A binder to this site on an EthD family reductase from Alphaproteobacteria has to cover a largely nonpolar helical surface bordered by both acidic and basic side chains. Burying the nonpolar part is attractive, but polar groups buried along with it give up their water and need new partners. Our binder is an antibody Fv, and all structures and binding effects described here are computed rather than measured.

Target sequence: MIVVSVSYPNDPATRFDEAYYLQTHIPMVKQRWSGMGLQSVQVLRGLGTPDGGPAPMRITALLAWDSTEALGRAVEAHGAEIFGDIPNFTDGRPVMQVSEPAG

Starting Fv: VH: QVQLQQSGAELARPGASVKLSCKASGYTFKPPQANWVKQRTGQGLEWIGEIIPVDGDTYYNEKFKGKATLTADKSSSTAYMQLSSLTSEDSAVYFCTRMKLDIWQMGVTLDYWGQGTLVTVSA VL: QAVVTQESALTTSPGETVTLTCRSSTGAITASNLLNWVQEKPDHLFTGLIGGTSNRLPGVPARFSGSLIGDKAALTITGAQTEDEAIYFCALYLSKPGVFGGGTKLTVL

Here is the predicted structure of the unmutated complex.
Amino acid sequence: MIVVSVSYPNDPATRFDEAYYLQTHIPMVKQRWSGMGLQSVQVLRGLGTPDGGPAPMRITALLAWDSTEALGRAVEAHGAEIFGDIPNFTDGRPVMQVSEPAG
Amino acid sequence: QVQLQQSGAELARPGASVKLSCKASGYTFKPPQANWVKQRTGQGLEWIGEIIPVDGDTYYNEKFKGKATLTADKSSSTAYMQLSSLTSEDSAVYFCTRMKLDIWQMGVTLDYWGQGTLVTVSA
Amino acid sequence: QAVVTQESALTTSPGETVTLTCRSSTGAITASNLLNWVQEKPDHLFTGLIGGTSNRLPGVPARFSGSLIGDKAALTITGAQTEDEAIYFCALYLSKPGVFGGGTKLTVL
């Protein structure tokens, strides 16, 4: 199992349409990728820093996958549709990382 | 290295149908998708549609719905496009191409192109 | 249906810098867009140049660069060469499938 994190920086110069993201984008991700090794999707809304400052990331999605190979096949098949939808909810660039459980 | 080999030129009359092929080779595993593109003489490129053989999904430019039909044979790594009810507007060179996604760069690339198939529709 | 607009033709000279632009009818092209630049040379020889905003593909000469300028995507050739005479397309994945611009014919004299 691996986890892909997709974070959207909390940049005041960018917009983020959370309603579209949760109601349209995330359901499309699940529809296209659940049969291709996507195990789960958890979306986290940034609340802030512990000292009360603004959250560095406004939204972080955590996508658990069977393997890096499954992720690769899924992205090659449907990635253009999924990443091509990003302008419909933000003009910001996501920050992405592939991780594995370490503890 | 990836290669896309397309079928030969087609000469057809109005109202007929033609079926073009695009055979992929050089993949470590079966190709994940194929895209079809139209180029008329002196005009730009039109993206016709995409087929994703792993799940059979097809996506069409609205202009080409009813005109183009995309299929694939997974066992031979060959994608097909049938053009139906041909008119002179269908006379063009048709390309198959592969799209590579680089998520780190938010990039899409059409990195491998077939050699093109000329379709000529004449009375 | 989205329309992607490019200059129809540009003329430059060897050694000069030329910038080609790409605009979308749906709004500004931003860092969130999937886009690329493709070169077409005679006999339908297509070569990918830039993936995304600025990522030069392997084997592409360093004189080619991509950027965003205002609401547009841009392809800049710094120190143009005679072999750069070609048609340049931008493509945006705004829907399924993607959309090509009209192409810019670059003449190098």

H: and L: mark heavy- and light-chain residues, and unprefixed residues belong to the target. Numbering runs sequentially along each chain, without an antibody numbering scheme. At the start, CDR-H3 lies across V75, A80, F83 and I86, CDR-H2 meets H78, and CDR-L1 reaches P87 and the loop carrying T90 and D91. Each design is built on and compared with the reference, the best design so far.

The predicted binding outlook for H:V54->I + H:M106->F + L:N33->H is positive. H:I54 still rests against M36, and L:H33 against P87. H:F106 keeps the methionine's contacts with I86, R93 and P94 and adds F83 and M96, so a broad aromatic ring plausibly fills this patch better, although the three substitutions cannot be separated. Meanwhile, R93 trades a hydrogen bond to the H:W104 backbone for one to the L:A31 backbone. This design becomes the reference.

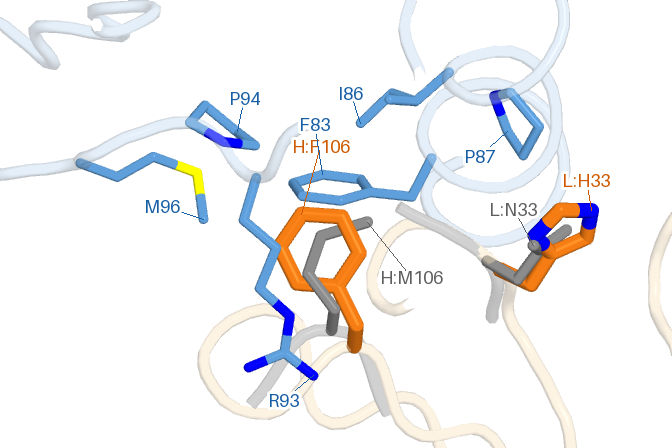
H:M106->F and L:N33->H beside F83, I86, P87, R93, P94 and M96, with old side chains gray, new ones orange and target residues blue. These views use one predicted model apiece and draw its polar contacts as dashes; the text follows the consensus of the predictions, so the two can differ.

For the H:Q105->E + H:F106->Y variant, the interface is predicted to bind far worse. In the reference, H:Q105 only grazes R93, while H:F106 sits among mostly nonpolar neighbors. The variant cannot be placed reliably on the target, so there are no new contacts to read. Burying a hydroxyl at H:106 could be costly, but the new acid may also contribute. The reference stays.

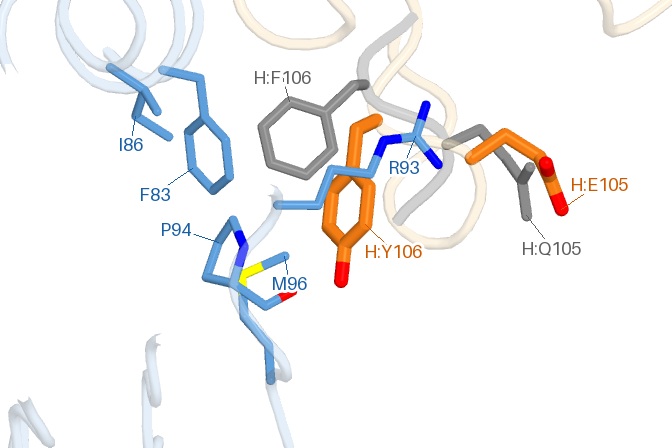
H:Q105->E + H:F106->Y laid onto the reference pose, near F83, I86, R93, P94 and M96.

Once H:Y59->F + H:L101->K is introduced, the modelled interaction weakens sharply, and no dependable binding geometry emerges. Phenylalanine lacks the hydroxyl through which H:Y59 hydrogen-bonds to H78 and E81. Lysine brings a charge to where H:L101 lies against G79 and A80, which offer no countercharge. Either could explain the loss, and neither is kept.

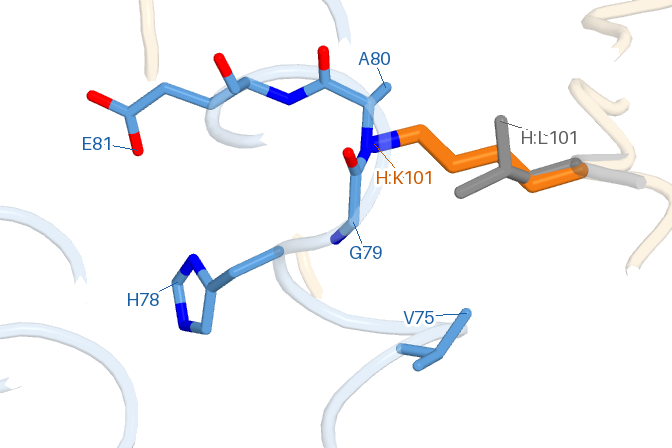
H:L101->K laid onto the reference pose, near V75, H78, G79, A80 and E81.

The computed effect of H:D55->A + L:T30->I on binding is strongly detrimental, leaving the position of the Fv uncertain. Alanine cannot reproduce the hydrogen bond from H:D55 to H78, and isoleucine adds nonpolar bulk where L:T30 touches D91. The missing bond is a reasonable suspect, though it is not tested alone. The reference is unchanged.

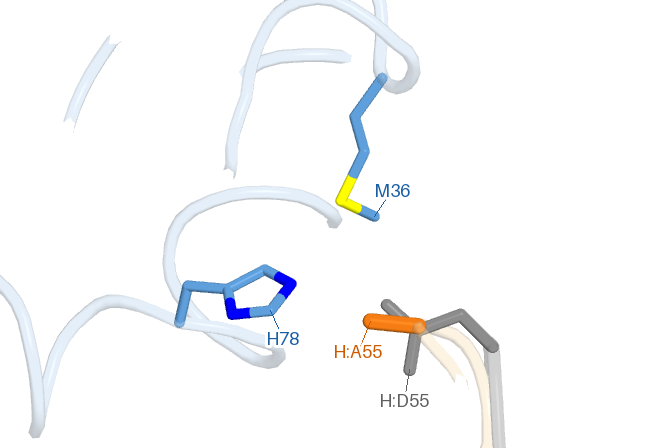
H:D55->A with M36 and H78.

With H:D57->Y + H:F106->Y + L:H33->E, the predicted outlook is negative. H:Y57 keeps the aspartate's contact with H78 and gains a hydrogen bond to R32, and L:E33 still meets P87. However, H:Y106 holds F83, I86 and R93 while losing P94 and M96, and L:A31 no longer lies against R93. Both designs with tyrosine at H:106 fall behind, which suggests, without proving, that this patch prefers an unsubstituted ring. The design is set aside.

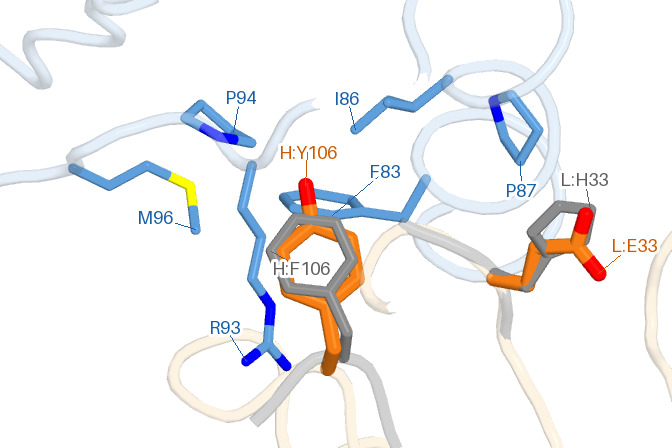
H:F106->Y and L:H33->E among F83, I86, P87, R93, P94 and M96.

The H:D55->L + L:S32->I + L:K96->N variant is expected to bind far worse, and its placement is unreliable. Nonpolar side chains replace both H:D55, which bonds to H78, and L:S32, which bonds to the T90 backbone. Asparagine also removes the charge of L:K96, which pairs with E81 but sits near the similarly charged R32. With so much polar chemistry changed, no single cause stands out, and the reference holds.

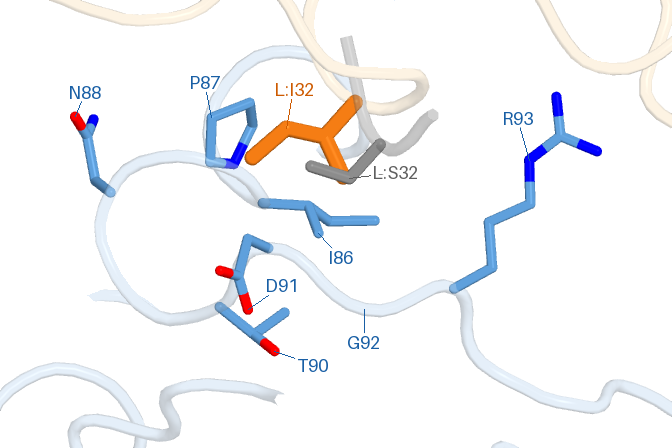
L:S32->I laid onto the reference pose, near I86, P87, N88 and T90 through R93.

Introducing H:Y59->N + L:S32->K greatly weakens the predicted interaction, with no credible arrangement of the complex. Both new residues can form hydrogen bonds, but such bonds depend on geometry. Asparagine may be too short to reach H78 and E81 as tyrosine does, and lysine too long for the serine's place beside T90 and D91. Neither carries forward.

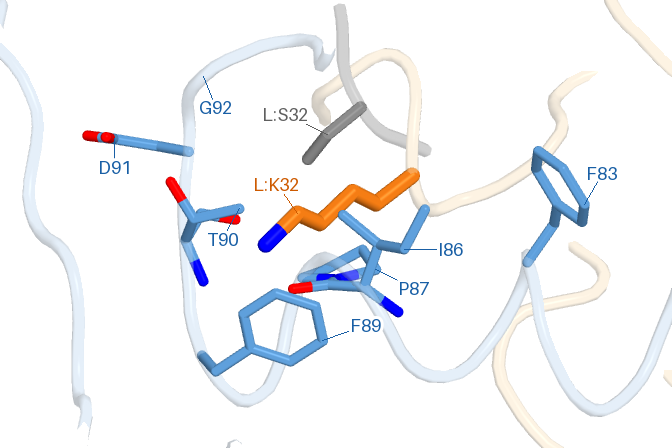
L:S32->K laid onto the reference pose, near F83, I86, P87, F89, T90, D91 and G92.

The modelled effect of L:T30->V + L:K96->N is favorable. Valine, about the size of threonine, preserves the contact with D91. L:N96 still touches E81, giving up the salt bridge but also the like charge near R32. Elsewhere, H:D57 forms a salt bridge with R32, L:S32 reaches I86, and L:T53 hydrogen-bonds to R93. Relieving repulsion may outweigh the lost ion pair, though the valine could share the credit. This is the new reference, and it suggests that the earlier loss involving L:N96 came from the accompanying substitutions.

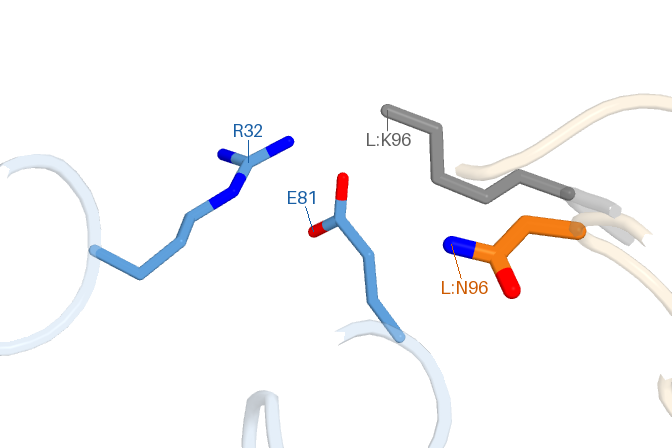
L:K96->N with R32 and E81.

For H:Y59->R + L:Y93->R + L:N96->I, the computed binding outlook is strongly negative. H:R59 forms a salt bridge with E81 but loses the tyrosine's hold on H78. L:R93 brings a charge against nonpolar A80, and L:I96 makes no lasting contact. The loss extends to other loops, as H:F106 leaves I86, L:V30 leaves D91, and the H:Q105 backbone loses its bond to R93. A new salt bridge apparently cannot compensate for all this, and the reference remains.

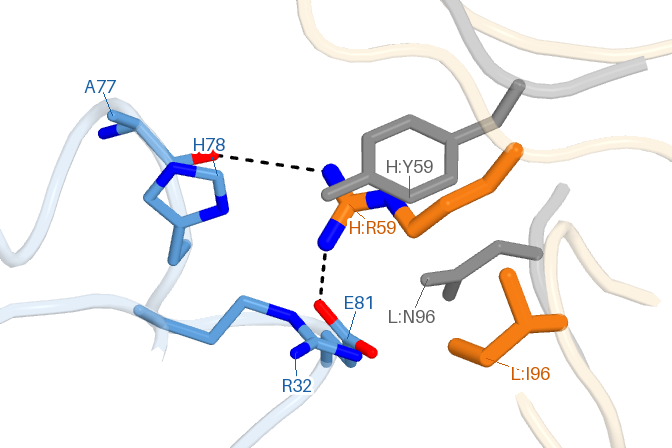
H:Y59->R and L:N96->I near R32, A77, H78 and E81.

For the L:S32->A variant, the interface is predicted to bind worse. This single substitution removes only a hydroxyl, so it is unusually informative. Serine hydrogen-bonds to the T90 backbone and fits against I86 and P87, whereas alanine merely brushes its surroundings. The H:Q105 backbone bond to R93 also goes, although H:F106 picks up M96. The hydroxyl appears to seat CDR-L1 against the target, and serine is retained.

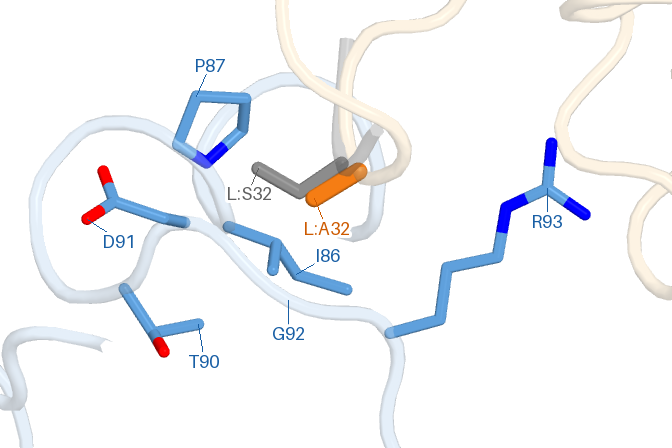
L:S32->A among I86, P87 and T90 through R93.

Once H:M99->A + L:T53->I is introduced, the modelled interaction strengthens. H:M99 only skims A80, and alanine has no persistent contact at all. L:I53 gives up the threonine's hydrogen bond to R93, and the H:Q105 backbone loses its bond to that arginine too. The contacts do not explain the gain, but these particular bonds to R93 look dispensable. Both substitutions enter the reference.

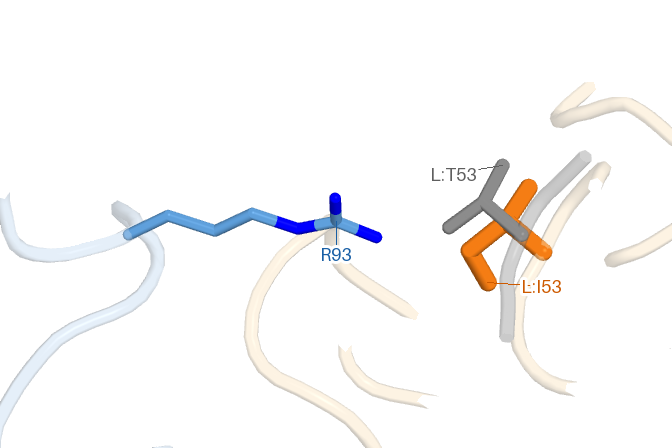
L:T53->I beside R93.

The predicted effect of H:Q105->R on binding is favorable. Like glutamine, the arginine makes only fleeting contact with R93, so the benefit is probably indirect. Its neighbors do change: H:W104 gains L71 and V75, and H:I103 gains G79 as H:L101 releases it. In CDR-H2, H:I52 lets go of H78 and H:I54 of M36. A reasonable inference is that CDR-H3 settles more closely onto the nonpolar helical surface. This design takes over as the reference.

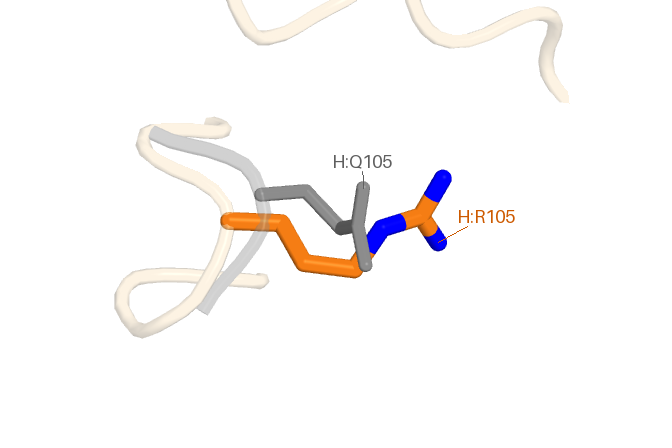
H:Q105->R, with no target residue close enough to be drawn.

The outlook computed for H:I103->L + H:F106->L + L:Y93->R is strongly negative, with no trustworthy model of the complex. In the reference, H:I103 covers V75, G79 and F83, and H:F106 covers F83, I86, R93 and P94. Leucine keeps both positions nonpolar but changes the branching of one and removes the ring of the other. Shape may therefore matter, although arginine again replaces the tyrosine over A80 and could be responsible itself. None of these is adopted.

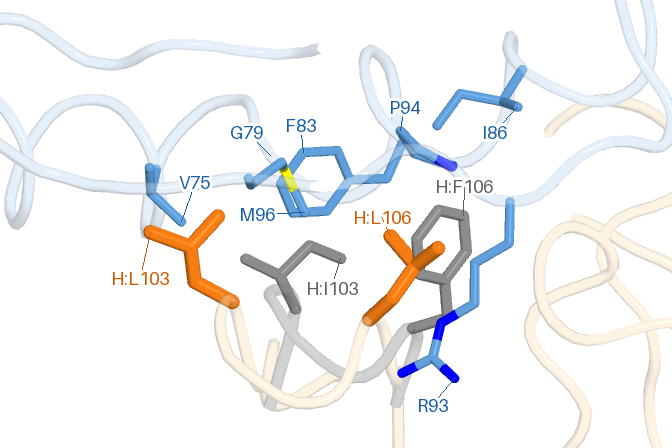
H:I103->L and H:F106->L with V75, G79, F83, I86, R93, P94 and M96.

The H:V108->L variant is expected to bind worse. Valine and leucine both make only glancing contact with A80, yet the surrounding contacts shift. H:W104 loses L71 and V75 and H:I103 loses G79, while H:L101 gains V75 and G79 and H:P32 gains E76. This undoes the CDR-H3 gains that accompanied H:R105, suggesting that extra bulk at H:108 disturbs the loop's fit. Valine stays.

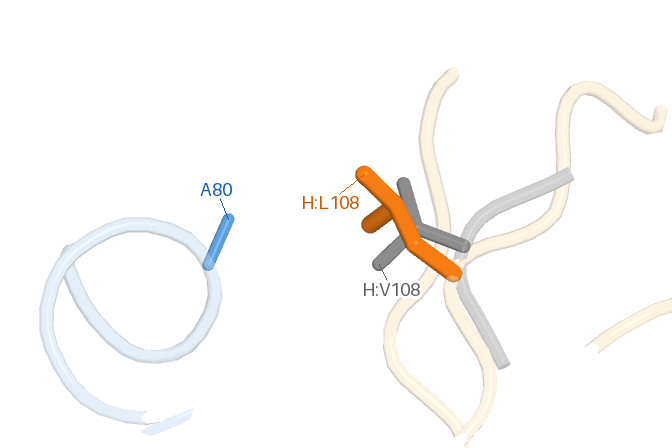
H:V108->L beside A80.

With H:D55->N + H:V108->L in place, the predicted interaction weakens greatly. H:L108 now presses against A80, and the same H:I103 and H:W104 contacts disappear, though H:W104 finds V98 and H:L101 finds G79. Because the loss is larger than with leucine alone, the asparagine seems to add a cost. It still hydrogen-bonds to H78, so the aspartate's charge may matter beyond the bond itself. The reference stands.

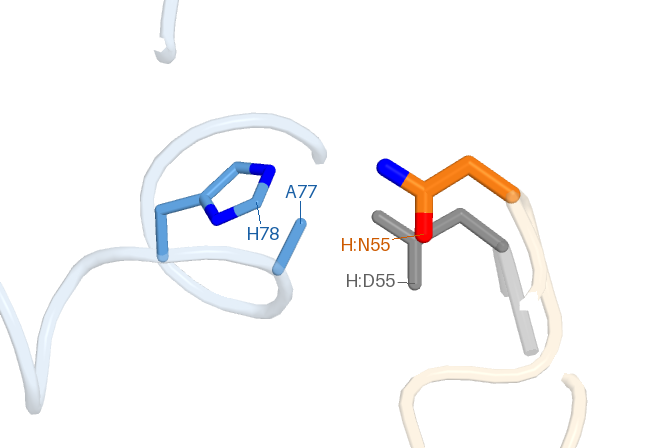
H:D55->N with A77 and H78.

The modelled effect of H:P53->A is about neutral. Neither residue engages the target consistently, and the loss of a hydrogen bond from H:Q33 to the E76 backbone has little apparent cost. The position seems to tolerate alanine, but without a gain the reference keeps its proline.

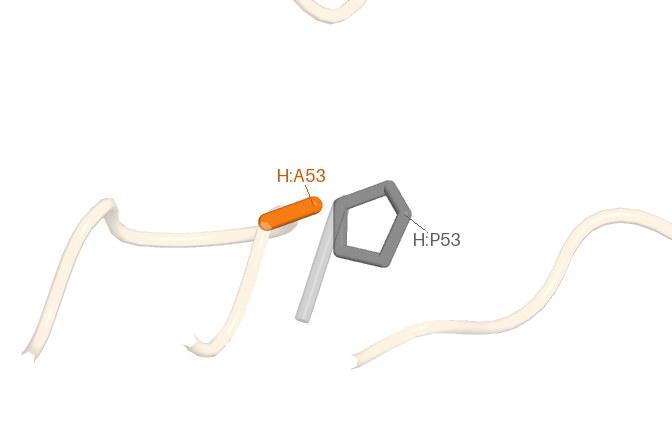
H:P53->A, with no target residue near enough to show.

For H:I52->L + L:S32->R, the predicted outlook is strongly negative, and the binding geometry is unresolved. Leucine reshapes the side chain that meets A77. Arginine replaces a serine that nestles among I86, P87 and D91 and bonds to the T90 backbone. Crowding there would fit the results with isoleucine and lysine, though each came with other substitutions. This design is dropped.

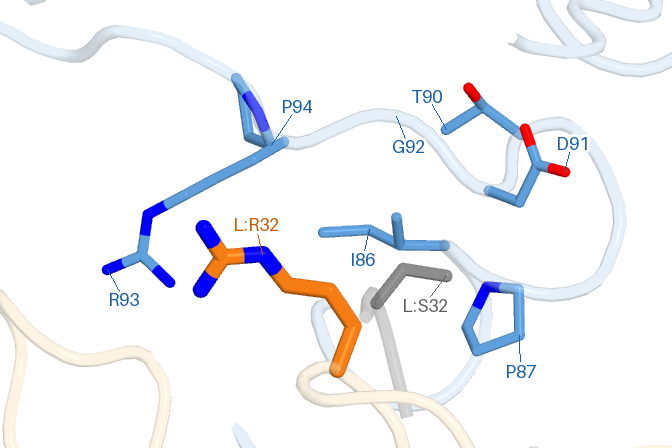
L:S32->R near I86, P87 and T90 through P94.

For the H:D55->E + L:S32->N + L:Y93->G variant, the interface is computed to bind far worse. H:E55 keeps the bond to H78 and reaches M36. L:N32 bonds to the T90 and G92 backbones but loses P87 and D91, and glycine abandons the tyrosine's contact with A80. Nearby, L:V30 leaves D91, and the L:A31 backbone loses its bonds to D91 and R93. Preserving hydrogen bonds at the substituted positions seems insufficient when neighboring contacts come apart, and the reference is retained.

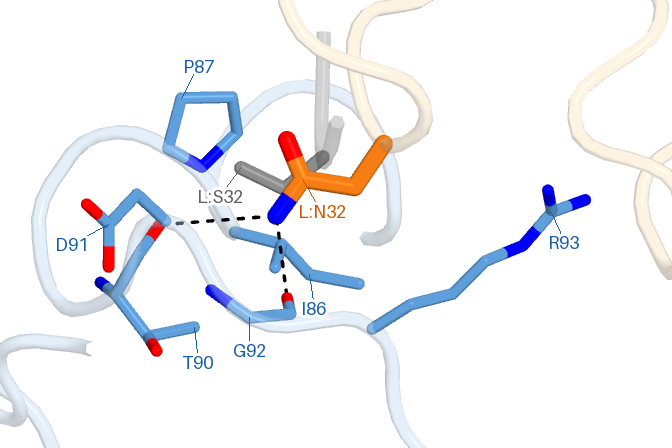
L:S32->N among I86, P87 and T90 through R93.

The best design overall is the reference established by H:Q105->R. It carries H:V54->I + H:M99->A + H:Q105->R + H:M106->F + L:T30->V + L:N33->H + L:K96->N + L:T53->I. It is predicted to bind far better than the start, and its interface is modelled with confidence.

Final Fv: VH: QVQLQQSGAELARPGASVKLSCKASGYTFKPPQANWVKQRTGQGLEWIGEIIPIDGDTYYNEKFKGKATLTADKSSSTAYMQLSSLTSEDSAVYFCTRAKLDIWRFGVTLDYWGQGTLVTVSA VL: QAVVTQESALTTSPGETVTLTCRSSTGAIVASHLLNWVQEKPDHLFTGLIGGISNRLPGVPARFSGSLIGDKAALTITGAQTEDEAIYFCALYLSNPGVFGGGTKLTVL

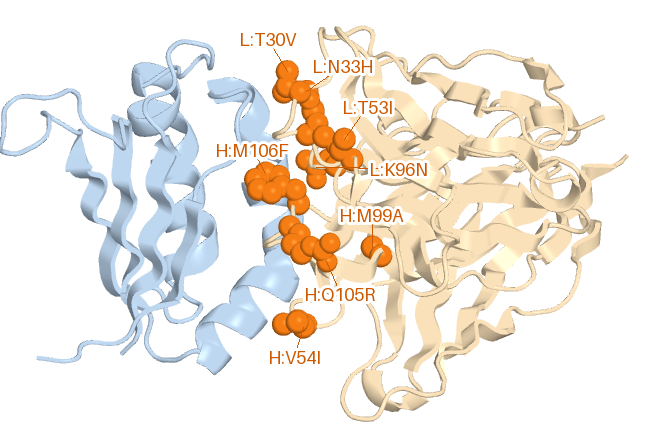
The whole final complex, with the target pale blue, the binder pale orange and side chains that differ from the start as orange spheres.

For this target, the predictions favor a closely fitted nonpolar center. H:I103, H:W104 and H:F106 converge on F83 and together cover L71, V75, I86, P94 and M96, while L:L34 and L:Y93 cover A80. Branched aliphatic and aromatic side chains suit this surface, with phenylalanine the best supported choice at H:106. Arginine at H:105 and valine at H:108 appear to help by supporting the loop's fit.

At the rim, the predictions favor polar groups of the appropriate reach: aspartate at H:55 for H78, tyrosine at H:59 for H78 and E81, and a small serine at L:32 for the T90 backbone, beside the L:A31 backbone bonds to D91 and R93. Of these side chains, only the serine is tested alone. The predictions argue against removing or enlarging that serine, adding bulk at H:108 and, less directly, putting charge against G79 and A80 or restoring lysine at L:96 near R32. An added salt bridge or hydrogen bond is unlikely to improve predicted binding if the surrounding fit suffers.